# A two-helix minibinder on a lyase

The binder covers a largely hydrophobic surface near the N-terminus of a lyase, made of several short strands and their adjoining loops, with a few acidic side chains around it. The binder is a 65-residue miniprotein that lays two helices across this patch.

Target sequence: MDPIGLTVGPDQALWVAELSGDRIDRVALDGTVGHHPVSRGVGAQGIVAAADGKLWFTESRASRVGRLDPASGQVQEDAVATGAWPDQIAAGQDGSVWVSEYNSDRMGRVM

Starting binder: SPLFNFDFLVADDEPVSKERAVSVAFRVADRLEEYKNDPNVSEEQFMRIEREAVRYVKRLIKRLQ

Here is the predicted structure of the unmutated complex.
Amino acid sequence: MDPIGLTVGPDQALWVAELSGDRIDRVALDGTVGHHPVSRGVGAQGIVAAADGKLWFTESRASRVGRLDPASGQVQEDAVATGAWPDQIAAGQDGSVWVSEYNSDRMGRVM
Amino acid sequence: SPLFNFDFLVADDEPVSKERAVSVAFRVADRLEEYKNDPNVSEEQFMRIEREAVRYVKRLIKRLQ
């Protein structure tokens, strides 16, 4: 299972999900720091680099999964089950993306 | 925390260059991957280490600004 909250992206930068849940930070190898806002209060927690070249992250409070294109900075968000609390997120070697619910050891495929 | 205690970490009061801070942040990420695959580290222990690592990296990044 990949680490929650930070990952190395396909762009060779370090990506960090803010525990407050209102932005995702990028640290480039040259020391440049960028801030990528998400909707306030969404509870961004887990983040992973996936085979589609995007950063996938959970928005636990919002019952959503987000994906960020590191080239454009654009964010797409998709709902998961109403009232769900997506927590951990992992990328499979086959290009799949998996998400677990809070307080559960079960992973569900979202891509 | 005794679980999050790597010898390459920069203390909060220790001067650090941008180059070293970036290097340390990436090394923290690498170490987390090693812990994820370590059979002697439980998932609960890993989640604690990872939480501490994220907090640490956030503090370190803040110093670069």
């Amino acid at each position: 299972m990949d680490p929650i909250g930070l990952t190395v992206g396909p762009d060779q930068a370090l990506w960090v999900a803010e525990l407050s849940g209102d932005r995702i930070d990028r640290v480039a190898l040259d020391g440049t720091v960028g801030h990528h806002p998400v909707s306030r209060g969404v509870g961004a927690q887990g983040i992973v680099a996936a085979a589609d070249g995007k950063l996938w992250f959970t928005e636990s409070r919002a019952s959503r999964v987000g994906r960020l294109d590191p080239a454009s900075g654009q964010v797409q968000e998709d709902a998961v089950a109403t009232g769900a609390w997506p927590d951990q997120i992992a990328a499979g070697q086959d290009g799949s993306v998996w998400v677990s619910e809070y307080n559960s050891d079960r992973m569900g495929r979202v891509m | 925390s005794p679980l999050f205690n790597f010898d390459f970490l920069v203390a909060d009061d220790e001067p650090v260059s941008k180059e070293r801070a970036v290097s340390v942040a990436f090394r923290v990420a690498d170490r987390l991957e090693e812990y994820k695959n370590d059979p002697n580290v439980s998932e609960e222990q890993f989640m604690r280490i990872e939480r501490e690592a994220v907090r640490y990296v956030k503090r370190l990044i803040k110093r670069l600004q």

All structures here are predicted, and every verdict on binding is computed from them rather than measured.

In the starting model, binder helix 1 sets F26 against target V8, A13, L14 and L29. On helix 2, E50 hydrogen-bonds to the backbone of target G5, V54 and V57 rest on target L6, and K58 forms a salt bridge with target E18. Each mutant is built from the best design so far, the incumbent, and compared with it. Edits always refer to the binder.

## A29→V, E43→L and R55→I

With A29→V, E43→L and R55→I, recognition of the target is predicted to continue essentially unaltered. On helix 1, A29 only grazes target L6 and L14, whereas valine settles against L6. Positions 43 and 55, on helix 2, make no lasting contact before or after. The pose shifts, adding contacts with target I4 and H35 but costing others, including the hydrogen bond from binder E50. Gains and losses may cancel, and the starting design remains the incumbent.

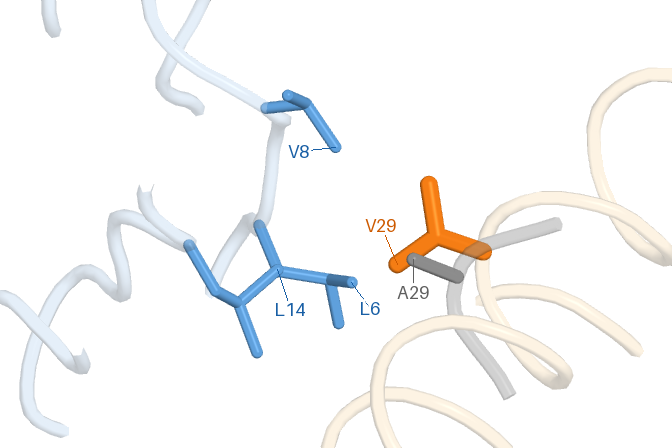
A29→V beside target L6, V8 and L14, with the old side chain in gray, the new one in orange and target residues in blue. Dashes in these pictures mark polar contacts in a single prediction; a bond that most other predictions lack is treated as absent in the text.

## F26→L, V54→L and K58→Y

Predicted affinity after F26→L, V54→L and K58→Y is reduced. The edits remove the ring lying against target V8, A13, L14 and L29, enlarge a side chain next to target G5 and L6, and give up the charge pairing with target E18. The mutant cannot be placed reliably on the target, and no single edit can be blamed.

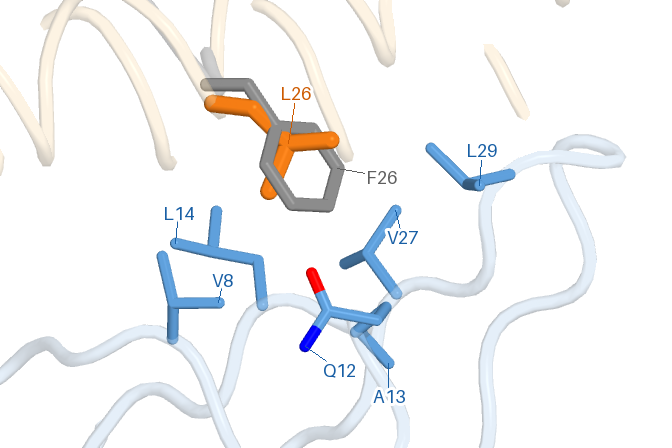
F26→L with target V8, A13, L14 and L29 among the surrounding residues.

## E33→K

Placed in the incumbent, E33→K leaves modelled binding about where it was. Neither residue at this helix 1 position holds a contact with the target, which probably explains why reversing the charge matters so little. Binder L64 loses touch with target V33, and the edit is not kept.

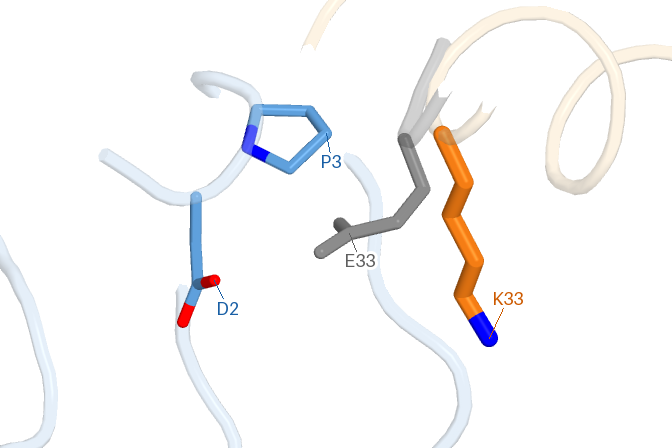
E33→K shown with target D2 and P3.

## F26→T

In the F26→T mutant, predicted recognition of the target is poorer, and no dependable pose emerges. Threonine is short, branched and partly polar, so it probably cannot span the four hydrophobic target residues that the phenyl ring touches.

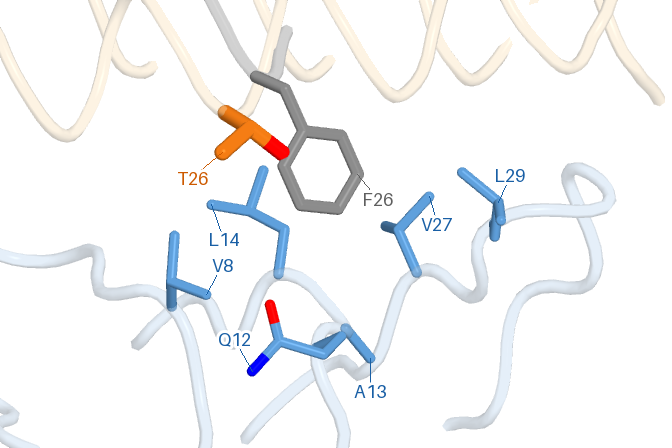
F26→T near target V8, A13, L14 and L29.

## F26→Y, K36→Y and K58→Y

Should F26→Y, K36→Y and K58→Y be made together, recognition is expected to deteriorate. The edits add a hydroxyl to the ring at 26, replace the lysine resting on target M1, and remove the salt bridge to target E18. The mutant's placement is too uncertain to show what any of the tyrosines does.

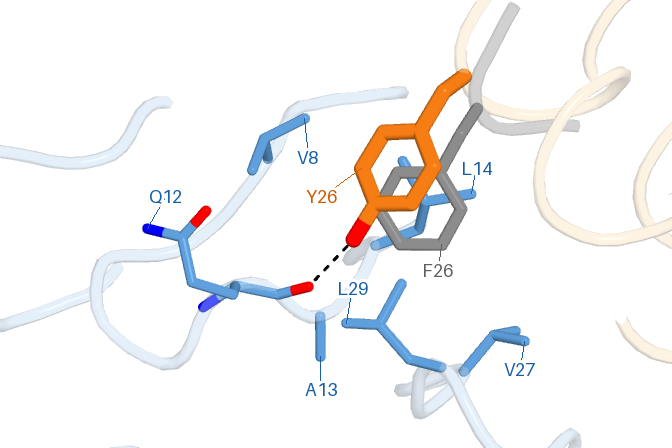
F26→Y with target V8, A13, L14 and L29 around it.

## F26→G

Computed affinity drops after F26→G, and the model finds no convincing pose. Glycine offers no side chain to the hydrophobic patch around target L14. It also tends to destabilize helices, which may add to the cost.

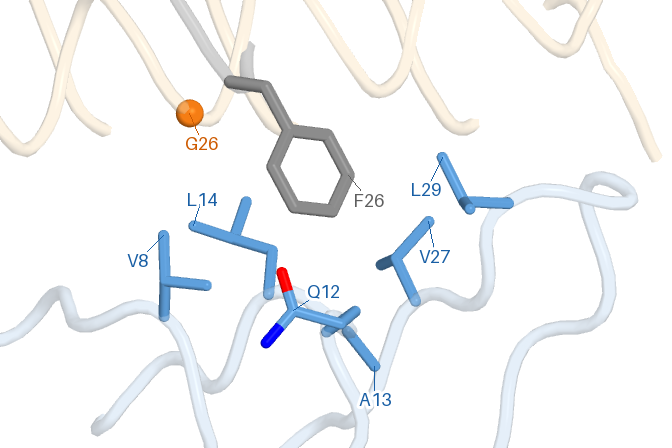
F26→G beside target V8, A13, L14 and L29.

## K36→E, E50→L and Q65→K

Together, K36→E, E50→L and Q65→K shift predicted binding unfavorably. In the incumbent, K36 touches target M1, E50 lies on target I4 while bonding to the G5 backbone, and the C-terminal Q65 touches target V33 and hydrogen-bonds to H35. The mutant has no trustworthy pose. Lost hydrogen bonds are a plausible cause, but the three effects cannot be separated.

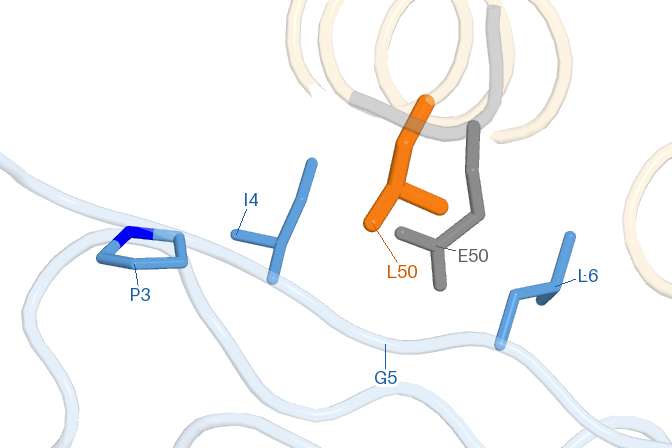
E50→L next to target P3, I4, G5 and L6.

## V57→N

In the V57→N mutant, predicted recognition is roughly intact. Valine on helix 2 lies against target L6, whereas asparagine touches target L29 and hydrogen-bonds to its backbone. The binder adopts a different pose, so this does not show that the original site welcomes a polar residue. The incumbent stays.

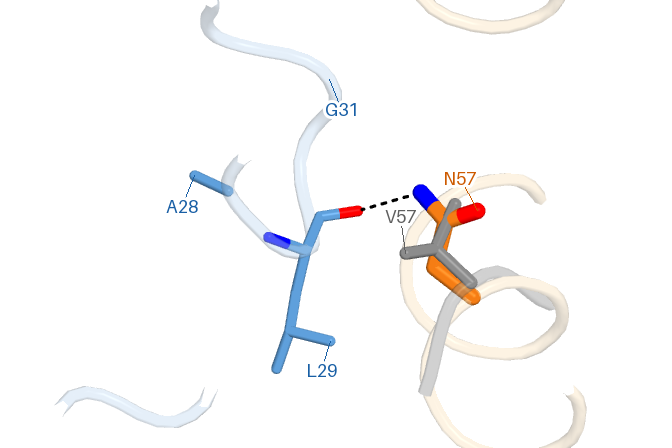
V57→N near target A28, L29 and G31, with the old binder laid onto the new pose.

## F26→N

Should F26→N be made, recognition is predicted to weaken. The mutant has no well-defined position on the target. A small polar amide is probably a poor match for the valine, alanine and leucine side chains that meet phenylalanine here.

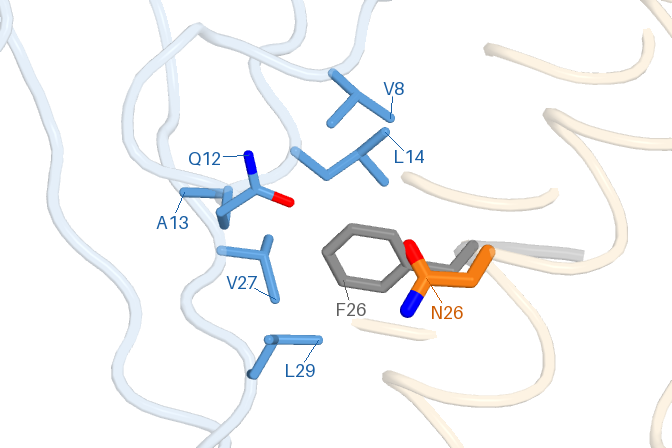
F26→N near target V8, A13, L14 and L29, with the mutant laid onto the earlier design's pose.

## E43→R

Predicted affinity after E43→R is improved. Glutamate at this helix 2 position has no stable partner, while arginine reaches target D2 in the N-terminal loop, lies against it and forms a salt bridge. Leucine, tried here alongside other edits, made no contact, so the benefit likely comes from a long, positive side chain meeting the aspartate. This mutant becomes the incumbent.

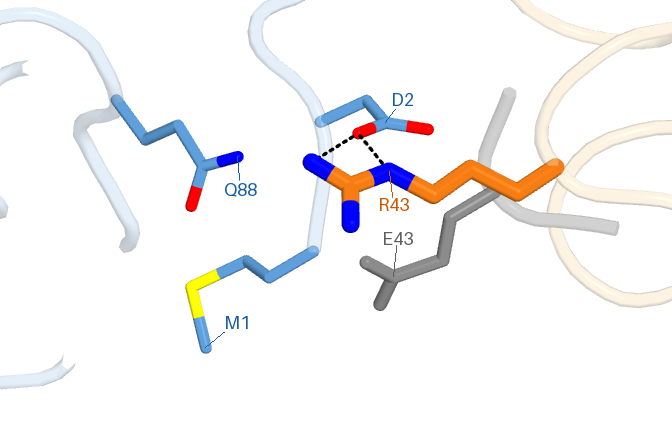
E43→R with target M1, D2 and Q88.

## E50→Y

Introduced into the incumbent, E50→Y moves modelled binding in an unfavorable direction and leaves the pose unresolved. Glutamate both covers target I4 and can accept a hydrogen bond from the backbone of target G5. A bulky phenol probably cannot do both in the same space. The earlier mutant containing E50→L, which cannot make that bond, is consistent with this reading.

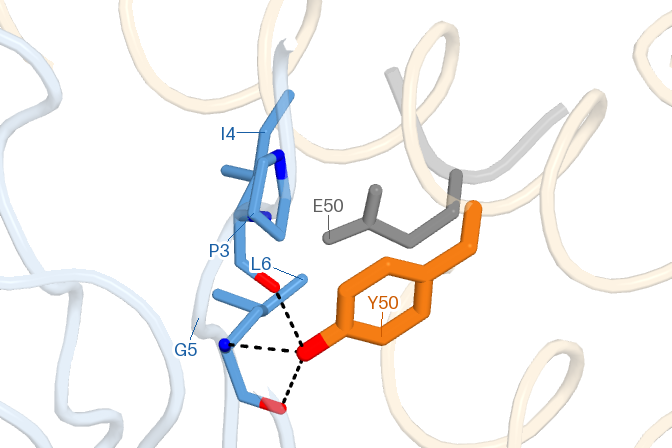
E50→Y beside target P3, I4, G5 and L6.

## F26→Y

With F26→Y alone, predicted recognition is far poorer, and no credible pose is found. The only addition is a hydroxyl, which may crowd the patch formed by target V8, A13, L14 and L29 or be buried without a partner. Since smaller residues also fare badly, the site seems to select for both the size and the nonpolar character of phenylalanine.

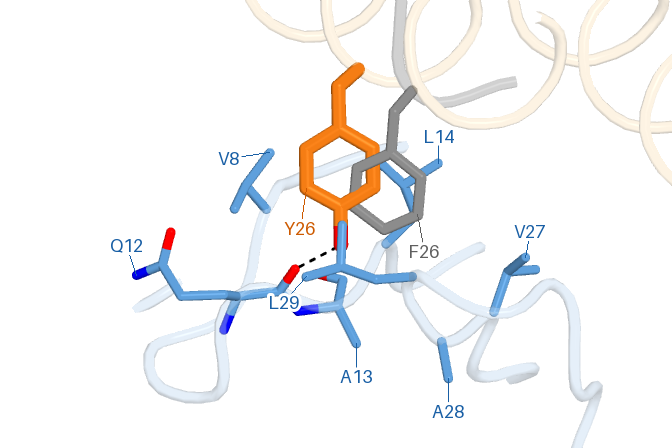
F26→Y among target residues including V8, A13, L14 and L29.

## F46→W

Should F46→W be made, recognition is expected to improve. In the incumbent, F46 on helix 2 lies over target D2 and I4. Tryptophan keeps both contacts and adds a hydrogen bond to the backbone of target P3, presumably through its indole NH, which may account for the gain. Binder L32 also takes over from K36 in touching target I4. W46 joins R43 in the incumbent.

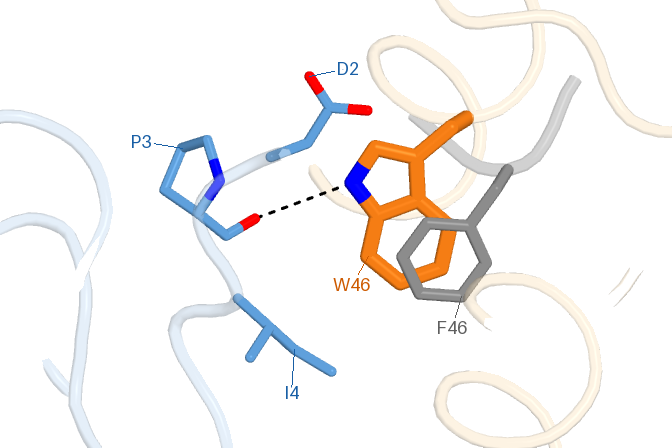
F46→W next to target D2, P3 and I4.

## K58→E

Computed affinity rises after K58→E. Lysine touches target V16 and E18 and pairs with the latter's charge. Glutamate instead puts a like charge close to E18, but it hydrogen-bonds to the backbone of target L19, and binder R51, V54 and R55 all gain contact with that leucine. This wider grip on the loop apparently outweighs the lost salt bridge and any repulsion. E58 is carried forward.

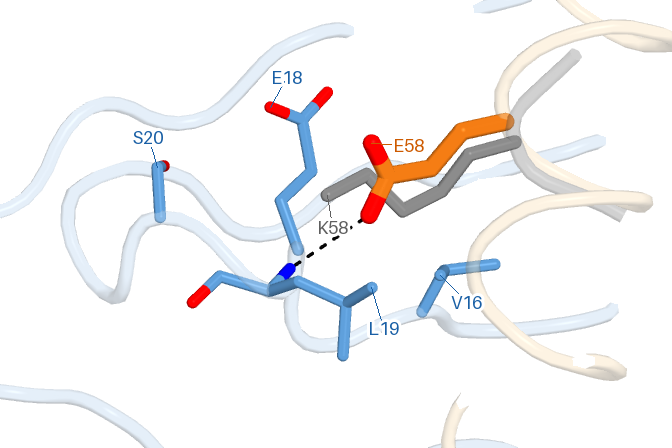
K58→E with target V16, E18, L19 and S20.

## W46→F

Placed in the incumbent, W46→F leaves predicted binding about the same. The hydrogen bond to target P3 disappears, and phenylalanine only brushes target P3 and I4. The contacts do not explain why this costs so little, though tryptophan may matter less with E58 present. The incumbent keeps W46.

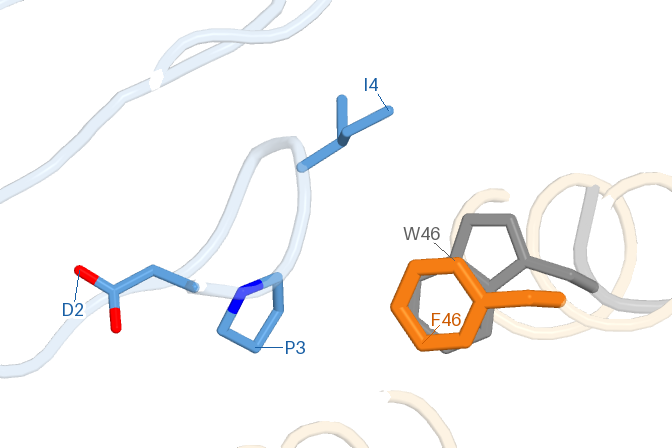
W46→F beside target D2, P3 and I4.

## A25→L, A29→L and W46→F

In the mutant carrying A25→L, A29→L and W46→F, predicted recognition is better. Both helix 1 alanines make only glancing contact with the target. Leucine at 25 reaches target V27, and leucine at 29 spreads over target L6, T7 and L14. F46 covers target D2 and I4 without the hydrogen bond to P3. Elsewhere, binder K36 bonds to the backbone of target D2 and V57 meets target V16, while V54 leaves target G5 and L6.

Because W46→F alone is about neutral, the gain probably comes from the leucines filling space over the hydrophobic strands, though their separate shares are unknown. All three edits are kept.

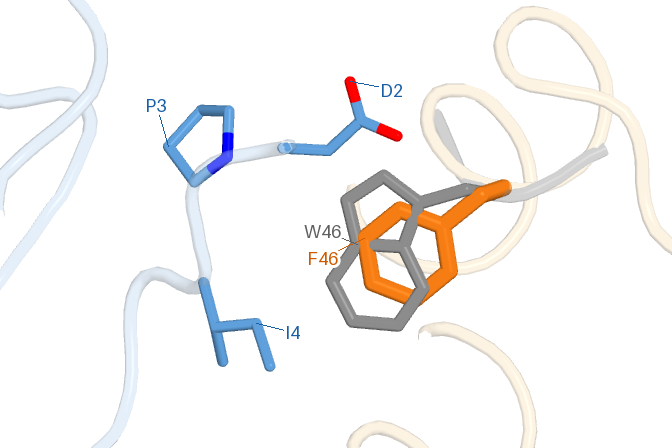
W46→F shown with target D2, P3 and I4.

## The resulting design

This last mutant is the best overall, with a confidently modelled interface and far better predicted binding than the start. It carries A25→L, A29→L, E43→R and K58→E, with position 46 back at phenylalanine.

Final binder: SPLFNFDFLVADDEPVSKERAVSVLFRVLDRLEEYKNDPNVSREQFMRIEREAVRYVERLIKRLQ

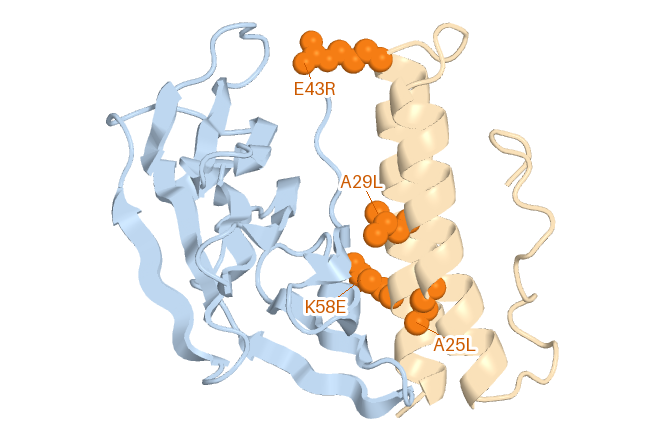
The whole final complex, with the target in pale blue, the binder in pale orange and side chains that differ from the start as orange spheres.

## What this target wants from a binder

The predictions favor a hydrophobic center on helix 1, with phenylalanine at binder position 26 against target V8, A13, L14 and L29. Leucines at binder positions 25 and 29, tested together, extend that cover to target L6, T7 and V27.

On helix 2, they favor arginine at 43 to pair with target D2, phenylalanine or tryptophan at 46 over target I4, and glutamates at 50 and 58 to bond to the backbones of target G5 and L19. Binder R51, V54 and R55 also meet target L19, and I61, L64 and Q65 cover target V33, though none of these is edited alone.

The models argue against smaller or more polar residues at binder position 26, tyrosine above all, and against tyrosine at 50. Reversing the charge at binder position 33, which has no steady partner, offers no predicted gain, and the starting salt bridge to target E18 need not be preserved.